A binder for this site on a DUF1330 domain-containing protein from Thermodesulfobacteriota faces a mixed chemical problem. Greasy side chains, charged groups and exposed backbone lie close together, and covering one kind of surface can mean burying another without a suitable partner.

Target sequence: MSVYLLAEVEKIHDEKSYNEYIEKARPIVTRYGGKYIVTSDKLSPMSPSWTAQKVVLIEFENKQRMQECFQSAEYREIVHLRTGSIESKAVLIE

The starting design, an 84-residue helical minibinder: KKKLKMYLELLALIREEVEELNLEKKDQWRINNSISDIEFMIGLALDEEDEDDEEIEKSEEAAESMMEEMIREFIKAIKKKKKQ

The predicted pose of the binder on its target:
């Protein structure tokens, strides 16, 4: 059924570029049917190993829709705003 | 799909070199980000069982384009470190 992308932002090096990425990525993700379930930087670590300062959880109908989104030319045009601005981890949840 | 699996192996080798070359830290994390994005996209493509030849070709082209950009940044980072 649905799949989820959980992204954990570990460190923000360039807030302006990251904010621009968020603004531009949201309509692209939404066009491909993605839903932002959680976006929060108000985190209270319950384990000493937790280091993320922000989490983003996005739901897609399936893996194919997620693939179409992140393979799209419009997403690839802006991805450098994220890869050049933050350190992060992500996991696919089925 | 053999091509995409080969790219994963190449990315793993590049990741090892990034760690060993003592690049500037901002170059290291930026290149690692790009490698991770490519690995994720390839993983999604490899996980799809019903792809036709056109979809596979699109995935290969996207991976190749992203790898070219990443390799360009990697070479720039190596040259920058050598000038120190």
């Amino acid at each position: 059924m649905s799949v989820y992308l959980l992204a954990e932002v570990e460190k923000i090096h360039d807030e302006k570029s990251y904010n621009e990425y968020i603004e531009k990525a949201r309509p692209i993700v939404t066009r491909y049917g993605g839903k932002y379930i959680v976006t929060s930087d108000k985190l209270s670590p319950m384990s000493p190993s937790w280091t993320a300062q922000k989490v983003v959880l996005i739901e897609f109908e399936n893996k194919q829709r997620m693939q179409e989104c992140f393979q799209s030319a419009e997403y690839r045009e802006i991805v450098h705003l994220r890869t050049g601005s933050i350190e992060s981890k992500a996991v696919l949840i089925e | 799909k053999k091509k995409l699996k080969m790219y994963l192996e190449l990315l793993a080798l590049i990741r090892e070199e990034v760690e060993e070359l003592n690049l500037e830290k901002k170059d290291q994390w930026r290149i690692n980000n790009s490698i991770s994005d490519i690995e994720f996209m390839i993983g999604l493509a490899l996980d799809e069982e019903d792809e036709d030849d056109e979809e596979i070709e699109k995935s290969e082209e996207a991976a190749e384009s992203m790898m070219e950009e990443m390799i360009r940044e990697f070479i720039k980072a190596i040259k920058k470190k050598k000038k120190q």

Every structure and outcome here comes from a computer prediction, with nothing measured in a lab. Each variant is made from the best design so far, called the parent, and compared with it.

## Variant 1: Positions 44, 48, 55 and 59

The edits are L to V at position 44, E to D at 48, E to Q at 55 and S to T at 59. L44 rests against target M66 and Q67, S59 hydrogen-bonds to target Q67 and Q71, and both glutamates only graze the target.

Computed binding goes up, and this variant becomes the parent. V44 adds contacts with target K63 and L92, Q55 meets target Q67, and T59 keeps only the Q71 bond. Valine may seat the helix better, but no edit can be credited alone.

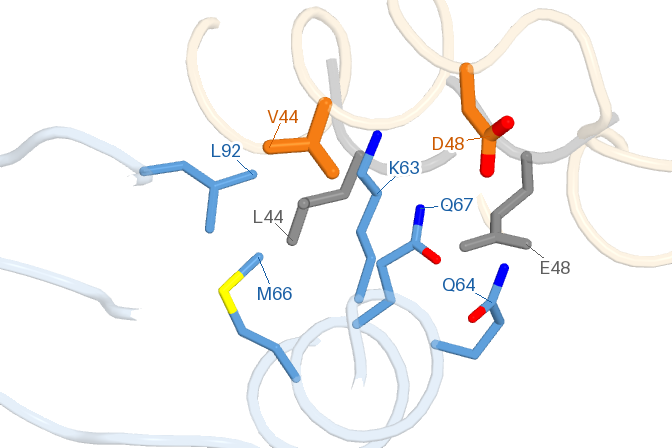
L to V at 44 and E to D at 48 near target K63, M66, Q67 and L92, with old side chains gray, new ones orange and target residues blue. Dashes in these pictures mark polar contacts in a single prediction; only those that persist from model to model count as bonds in the text.

## Variant 2: Position 45

A to H at position 45 enlarges a residue that just brushes target Q67. The result is a predicted loss. H45 hydrogen-bonds to Q67, but binder E51 and Q55 lose their contacts with it, so the new bond may cost more than it supplies.

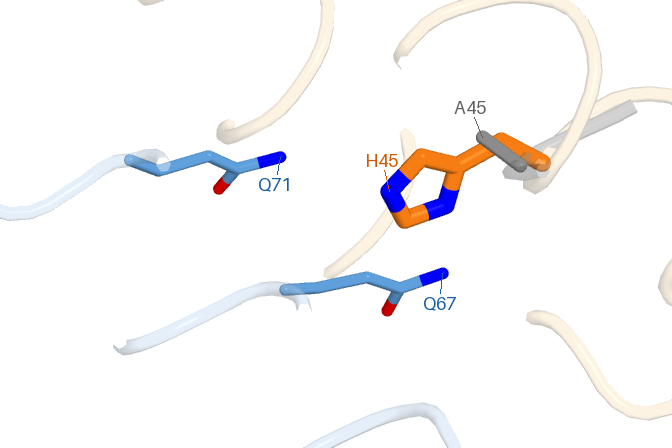
A to H at 45, beside target Q67 and Q71.

## Variant 3: Positions 40 and 47

F to K at position 40 comes with D to Q at 47. F40 sits against target L5, M66, V91 and L92, while D47 lies near the similarly charged target E94.

Computed binding drops sharply, leaving no reliable model of the complex. A charged lysine on that hydrophobic patch is the likelier cause.

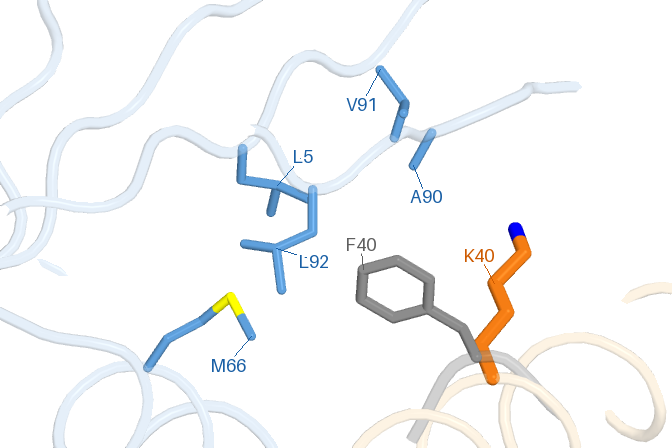
F to K at 40, with target L5, M66, V91 and L92.

## Variant 4: Positions 40 and 45

F to Y at position 40 adds a hydroxyl at the same patch, and A to Y at 45 adds a ring beside target Q67. The calculation strongly disfavors the pair and cannot place the binder with confidence. A buried hydroxyl or crowding at 45 could be responsible.

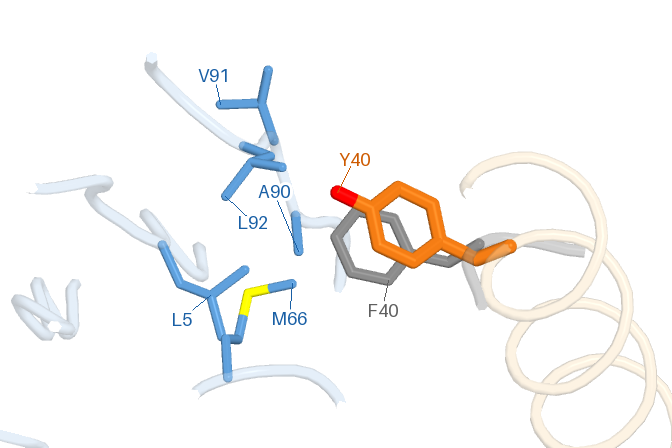
F to Y at 40, with target L5, M66, V91 and L92.

## Variant 5: Positions 40, 51, 55 and 58

This variant combines F to W at position 40, E to R at 51, Q to E at 55 and K to E at 58. F40 covers the hydrophobic patch, E51 and Q55 contact target Q67, and K58 skims target Q71.

The set is predicted to weaken binding. W40 touches target M66 and F70 but leaves L5, V91 and L92, suggesting that the larger ring fits the patch poorly.

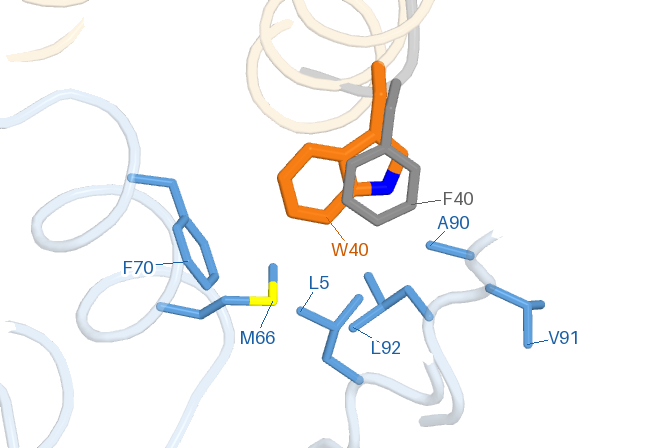
F to W at 40, among target L5, M66, F70 and L92.

## Variant 6: Positions 29, 40, 51 and 66

The edits are W to S at position 29, F to Y at 40, E to L at 51 and M to E at 66. W29 lies against target H13, G84, S85 and E87, and F40 against the patch. E51 bonds to target Q67, and binder M66 touches target R76.

A large predicted loss follows, with no trustworthy bound structure. Disturbing so many contacts at once obscures the cause.

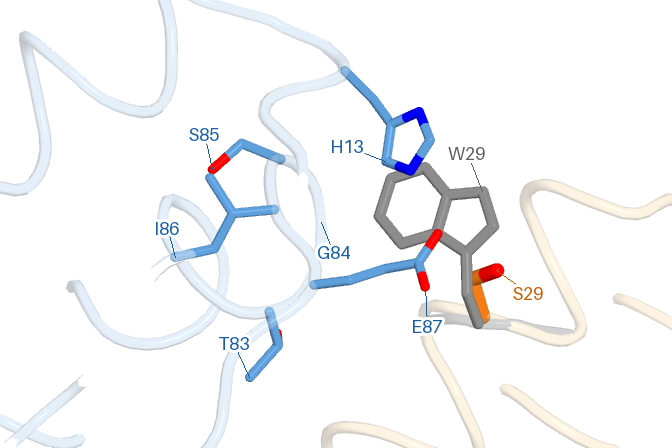
W to S at 29, overlaid on the parent's pose, near target H13, G84, S85 and E87.

## Variant 7: Positions 33, 58, 59 and 62

N to I at position 33 joins K to R at 58, T to V at 59 and A to Y at 62. N33 hydrogen-bonds to the backbone of target T83 and I86, and the other three sit around target Q71.

Computed binding falls steeply, and the binder's placement becomes uncertain. Isoleucine and valine cannot make the side-chain hydrogen bonds of N33 and T59, which may contribute.

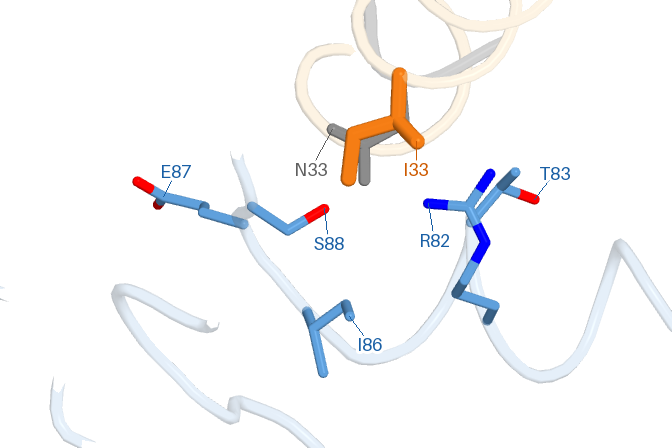
N to I at 33, beside target T83 and I86.

## Variant 8: Positions 34, 37, 41 and 45

Here the edits are S to L at position 34, D to E at 37, M to Y at 41 and A to V at 45. D37 forms a salt bridge with target R82, M41 meets target Q71, and S34 and A45 graze target T83 and Q67, respectively.

The combination is predicted to destabilize the complex greatly, and no dependable pose emerges. Every side chain grows, so crowding is plausible.

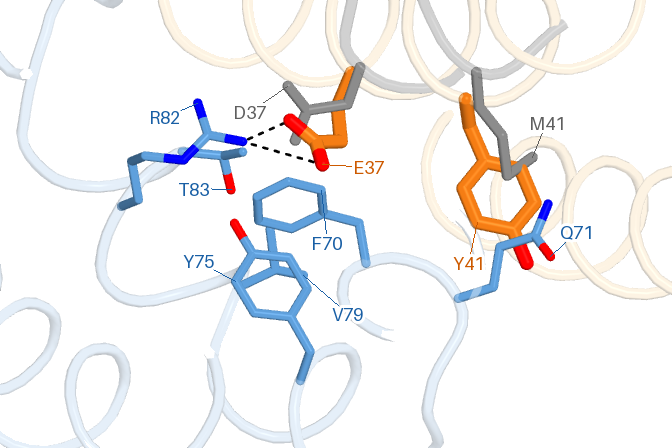
D to E at 37 and M to Y at 41, near target Q71, R82 and T83.

## Variant 9: Positions 37 and 55

D to T at position 37 replaces the partner of target R82, and Q to S at 55 shortens a residue touching target Q67. Computed binding goes down, and the bound geometry is unclear. Removing the salt bridge is a likely contributor.

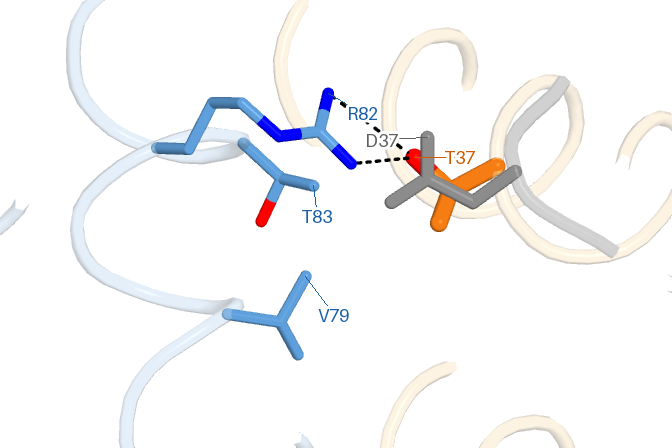
D to T at 37, with target V79, R82 and T83.

## Variant 10: Position 29

W to R at position 29 replaces the ring lying against target H13, G84, S85 and E87.

This edit is predicted to strengthen binding and is carried forward. R29 still leans on H13, and now hydrogen-bonds to it and to the G84 backbone. This polar edge seems to suit a flexible hydrogen-bond donor better than a broad ring.

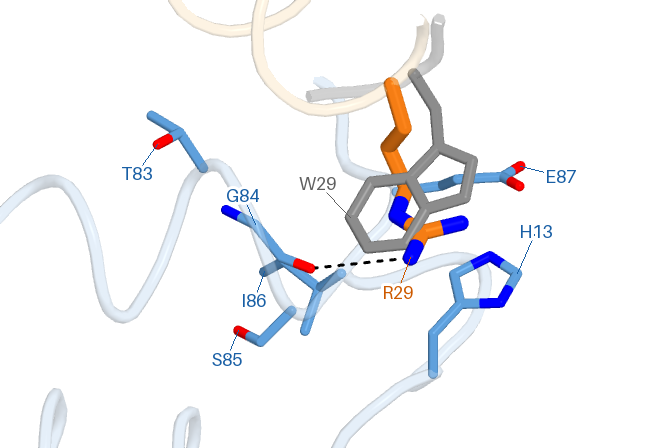
W to R at 29, near target H13, G84 and E87.

## Variant 11: Positions 75 and 77

I to V at position 75 and A to G at 77 trim residues with no lasting target contact. Computed binding is essentially unchanged, and the parent stays. The replacements also make no stable contact, which probably explains the result.

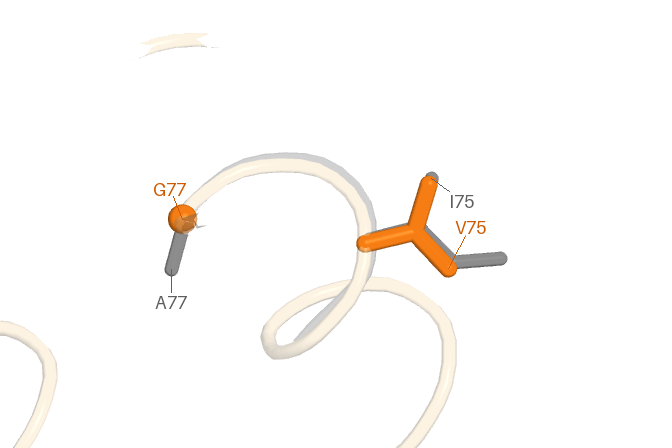
I to V at 75 and A to G at 77, with no target residue close enough to draw.

## Variant 12: Positions 48 and 62

D to H at position 48 accompanies A to H at 62. In this parent, loop residue D48 forms a salt bridge with target K63, and A62 touches target Q71.

The predicted loss is large. Each histidine hydrogen-bonds to its predecessor's partner, but V44 loses target L92 and E51 loses target Q67. The bulkier residues may shift the binder, although the contacts do not clearly explain so big a drop.

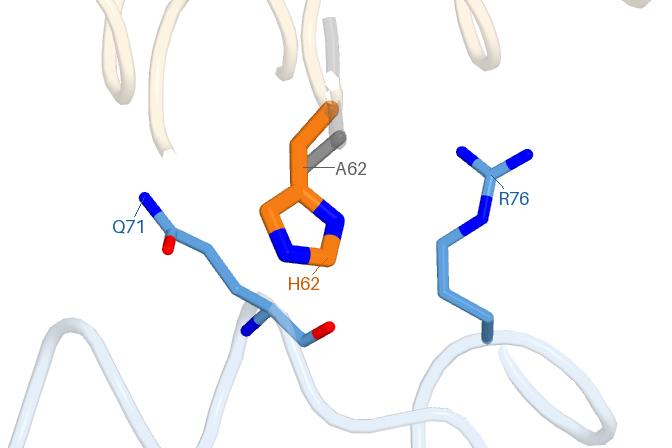
A to H at 62, beside target Q71 and R76.

## Variant 13: Positions 37, 40, 45 and 62

The edits are D to N at position 37, F to I at 40, A to L at 45 and A to N at 62. D37 pairs with target R82, F40 touches target L5 and L92, and the alanines sit by target Q67 and Q71.

The calculation heavily disfavors this variant and finds no convincing pose. Losing both a charge pair and the aromatic ring could account for that.

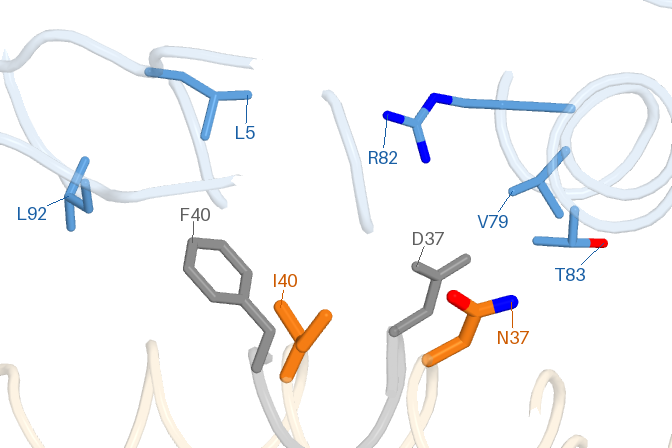
D to N at 37 and F to I at 40, with target L5, R82 and L92.

## Variant 14: Position 33

N to Y at position 33 replaces the amide bonded to the backbone of target T83 and I86. The edit is predicted to weaken binding. Y33 bonds to the backbone of target S88 instead, while F40 loses target L5 and V44 loses target L92. The longer side chain may nudge the helix off the hydrophobic patch.

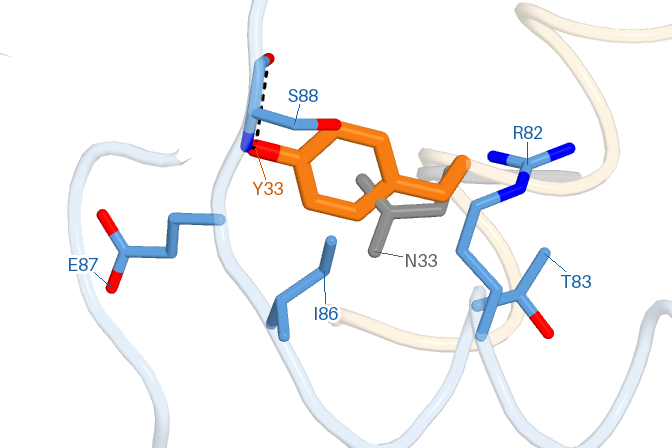
N to Y at 33, near target T83, I86, E87 and S88.

## Variant 15: Positions 30 and 51

R to H at position 30 is paired with E to A at 51. R30 lies against target T83 and G84, and E51 hydrogen-bonds to target Q67.

Computed binding rises sharply, making this the new parent. H30 nestles against target H80 and T83 and hydrogen-bonds to T83. A51 makes no lasting contact, while target Q67 gains a bond to the backbone of binder M41. A snugger fit at 30, a freed Q67 or both could explain the gain.

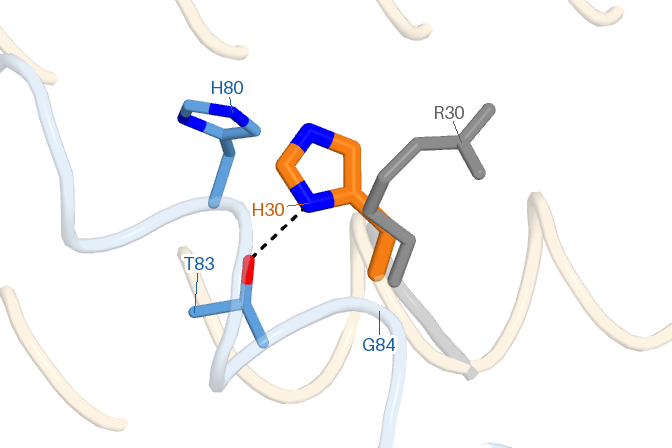
R to H at 30, with target H80, T83 and G84.

## Variant 16: Positions 29, 40, 48 and 62

R to F at position 29 joins F to L at 40, D to N at 48 and A to E at 62. R29 contacts target H13 and G84, F40 covers the patch, D48 touches target K63, and A62 meets target Q71.

The outcome is a large predicted loss, with the binder's position unresolved. Weaker packing at 40 may compound the loss of a donor at 29.

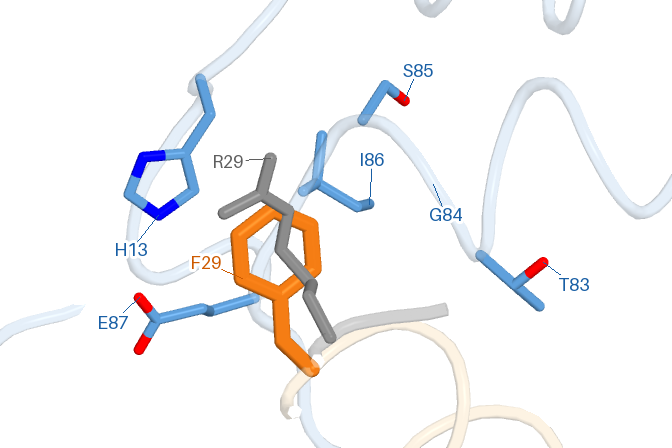
R to F at 29, near target H13, G84 and E87.

## Variant 17: Positions 40, 44, 48 and 55

The edits are F to Y at position 40, V to I at 44, D to N at 48 and Q to N at 55. F40 and V44 share target M66 and L92, while D48 touches target K63 and Q55 target Q64.

Computed binding goes down steeply. I44 keeps valine's partners, but Y40 has no stable contact and both asparagines only skim the target. The patch probably accommodates tyrosine's hydroxyl poorly, though that edit is not isolated.

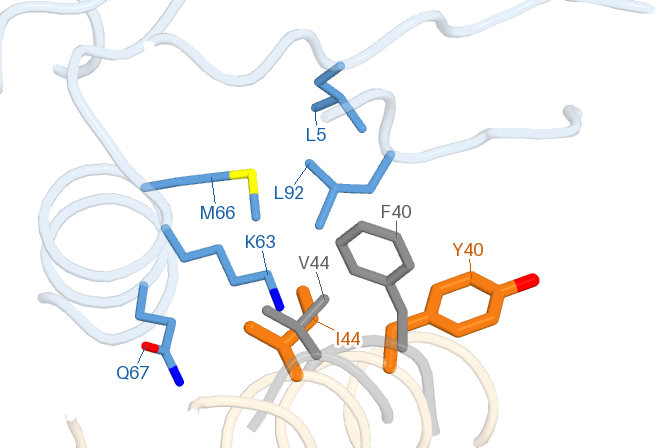
V to I at 44 and F to Y at 40, with target L5, K63, M66, Q67 and L92.

## Variant 18: Position 29

R to F at position 29, now alone, replaces the residue that touches target H13 and bonds to the target's G84 backbone. It is predicted to destabilize the complex. F29 touches target H13 and E87 but cannot make that bond, again suggesting that a donor matters here.

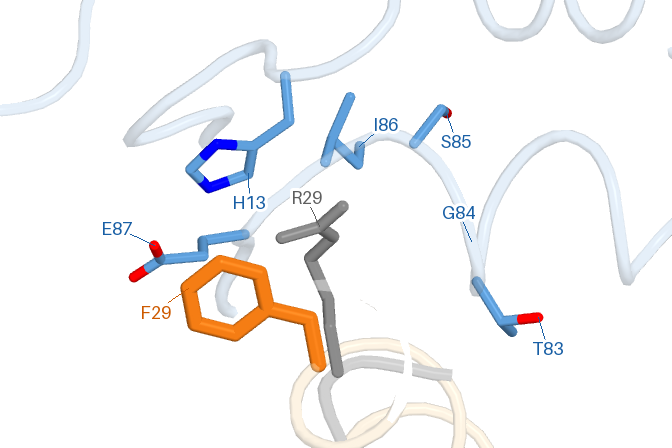
R to F at 29, beside target H13, G84 and E87.

## What the target asks for

The best design is variant 15, with computed binding far above the start and a confidently modelled interface. Its new residues are R29, H30, V44, D48, A51, Q55 and T59.

Final sequence: KKKLKMYLELLALIREEVEELNLEKKDQRHINNSISDIEFMIGVALDDEDADDEQIEKTEEAAESMMEEMIREFIKAIKKKKKQ

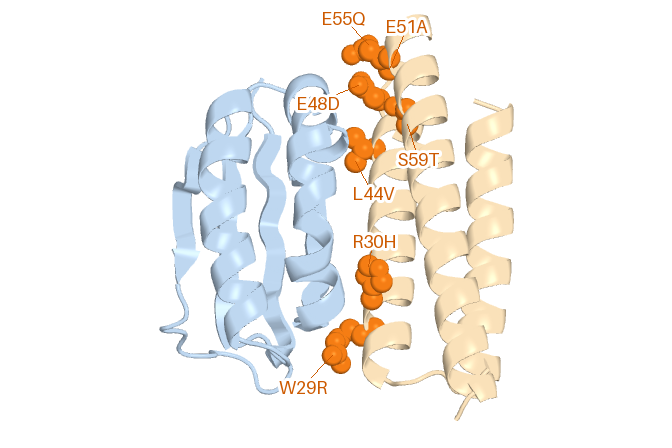
The whole final complex, with the target pale blue, the binder pale orange and side chains that differ from the start as orange spheres.

The predictions favor a binder whose second helix matches each part of the site. At the polar end, they favor arginine at 29 to reach the target's G84 backbone and a compact asparagine at 33 for the backbone of T83 and I86. Single edits support both choices over the aromatic rings tried there.

Combined edits give less direct support for histidine at 30 against target H80 and T83, aspartate at 37 opposite target R82, and phenylalanine at 40 with valine at 44 over the patch formed by target L5, M66 and L92. Every variant that replaces D37 or F40 is disfavored, even when the substitute is chemically similar.

The predictions also favor keeping binder positions 45 and 62 small, though only 45 is tested alone. They point away from adding bulk for the sake of a new hydrogen bond when it displaces contacts that neighboring residues already make.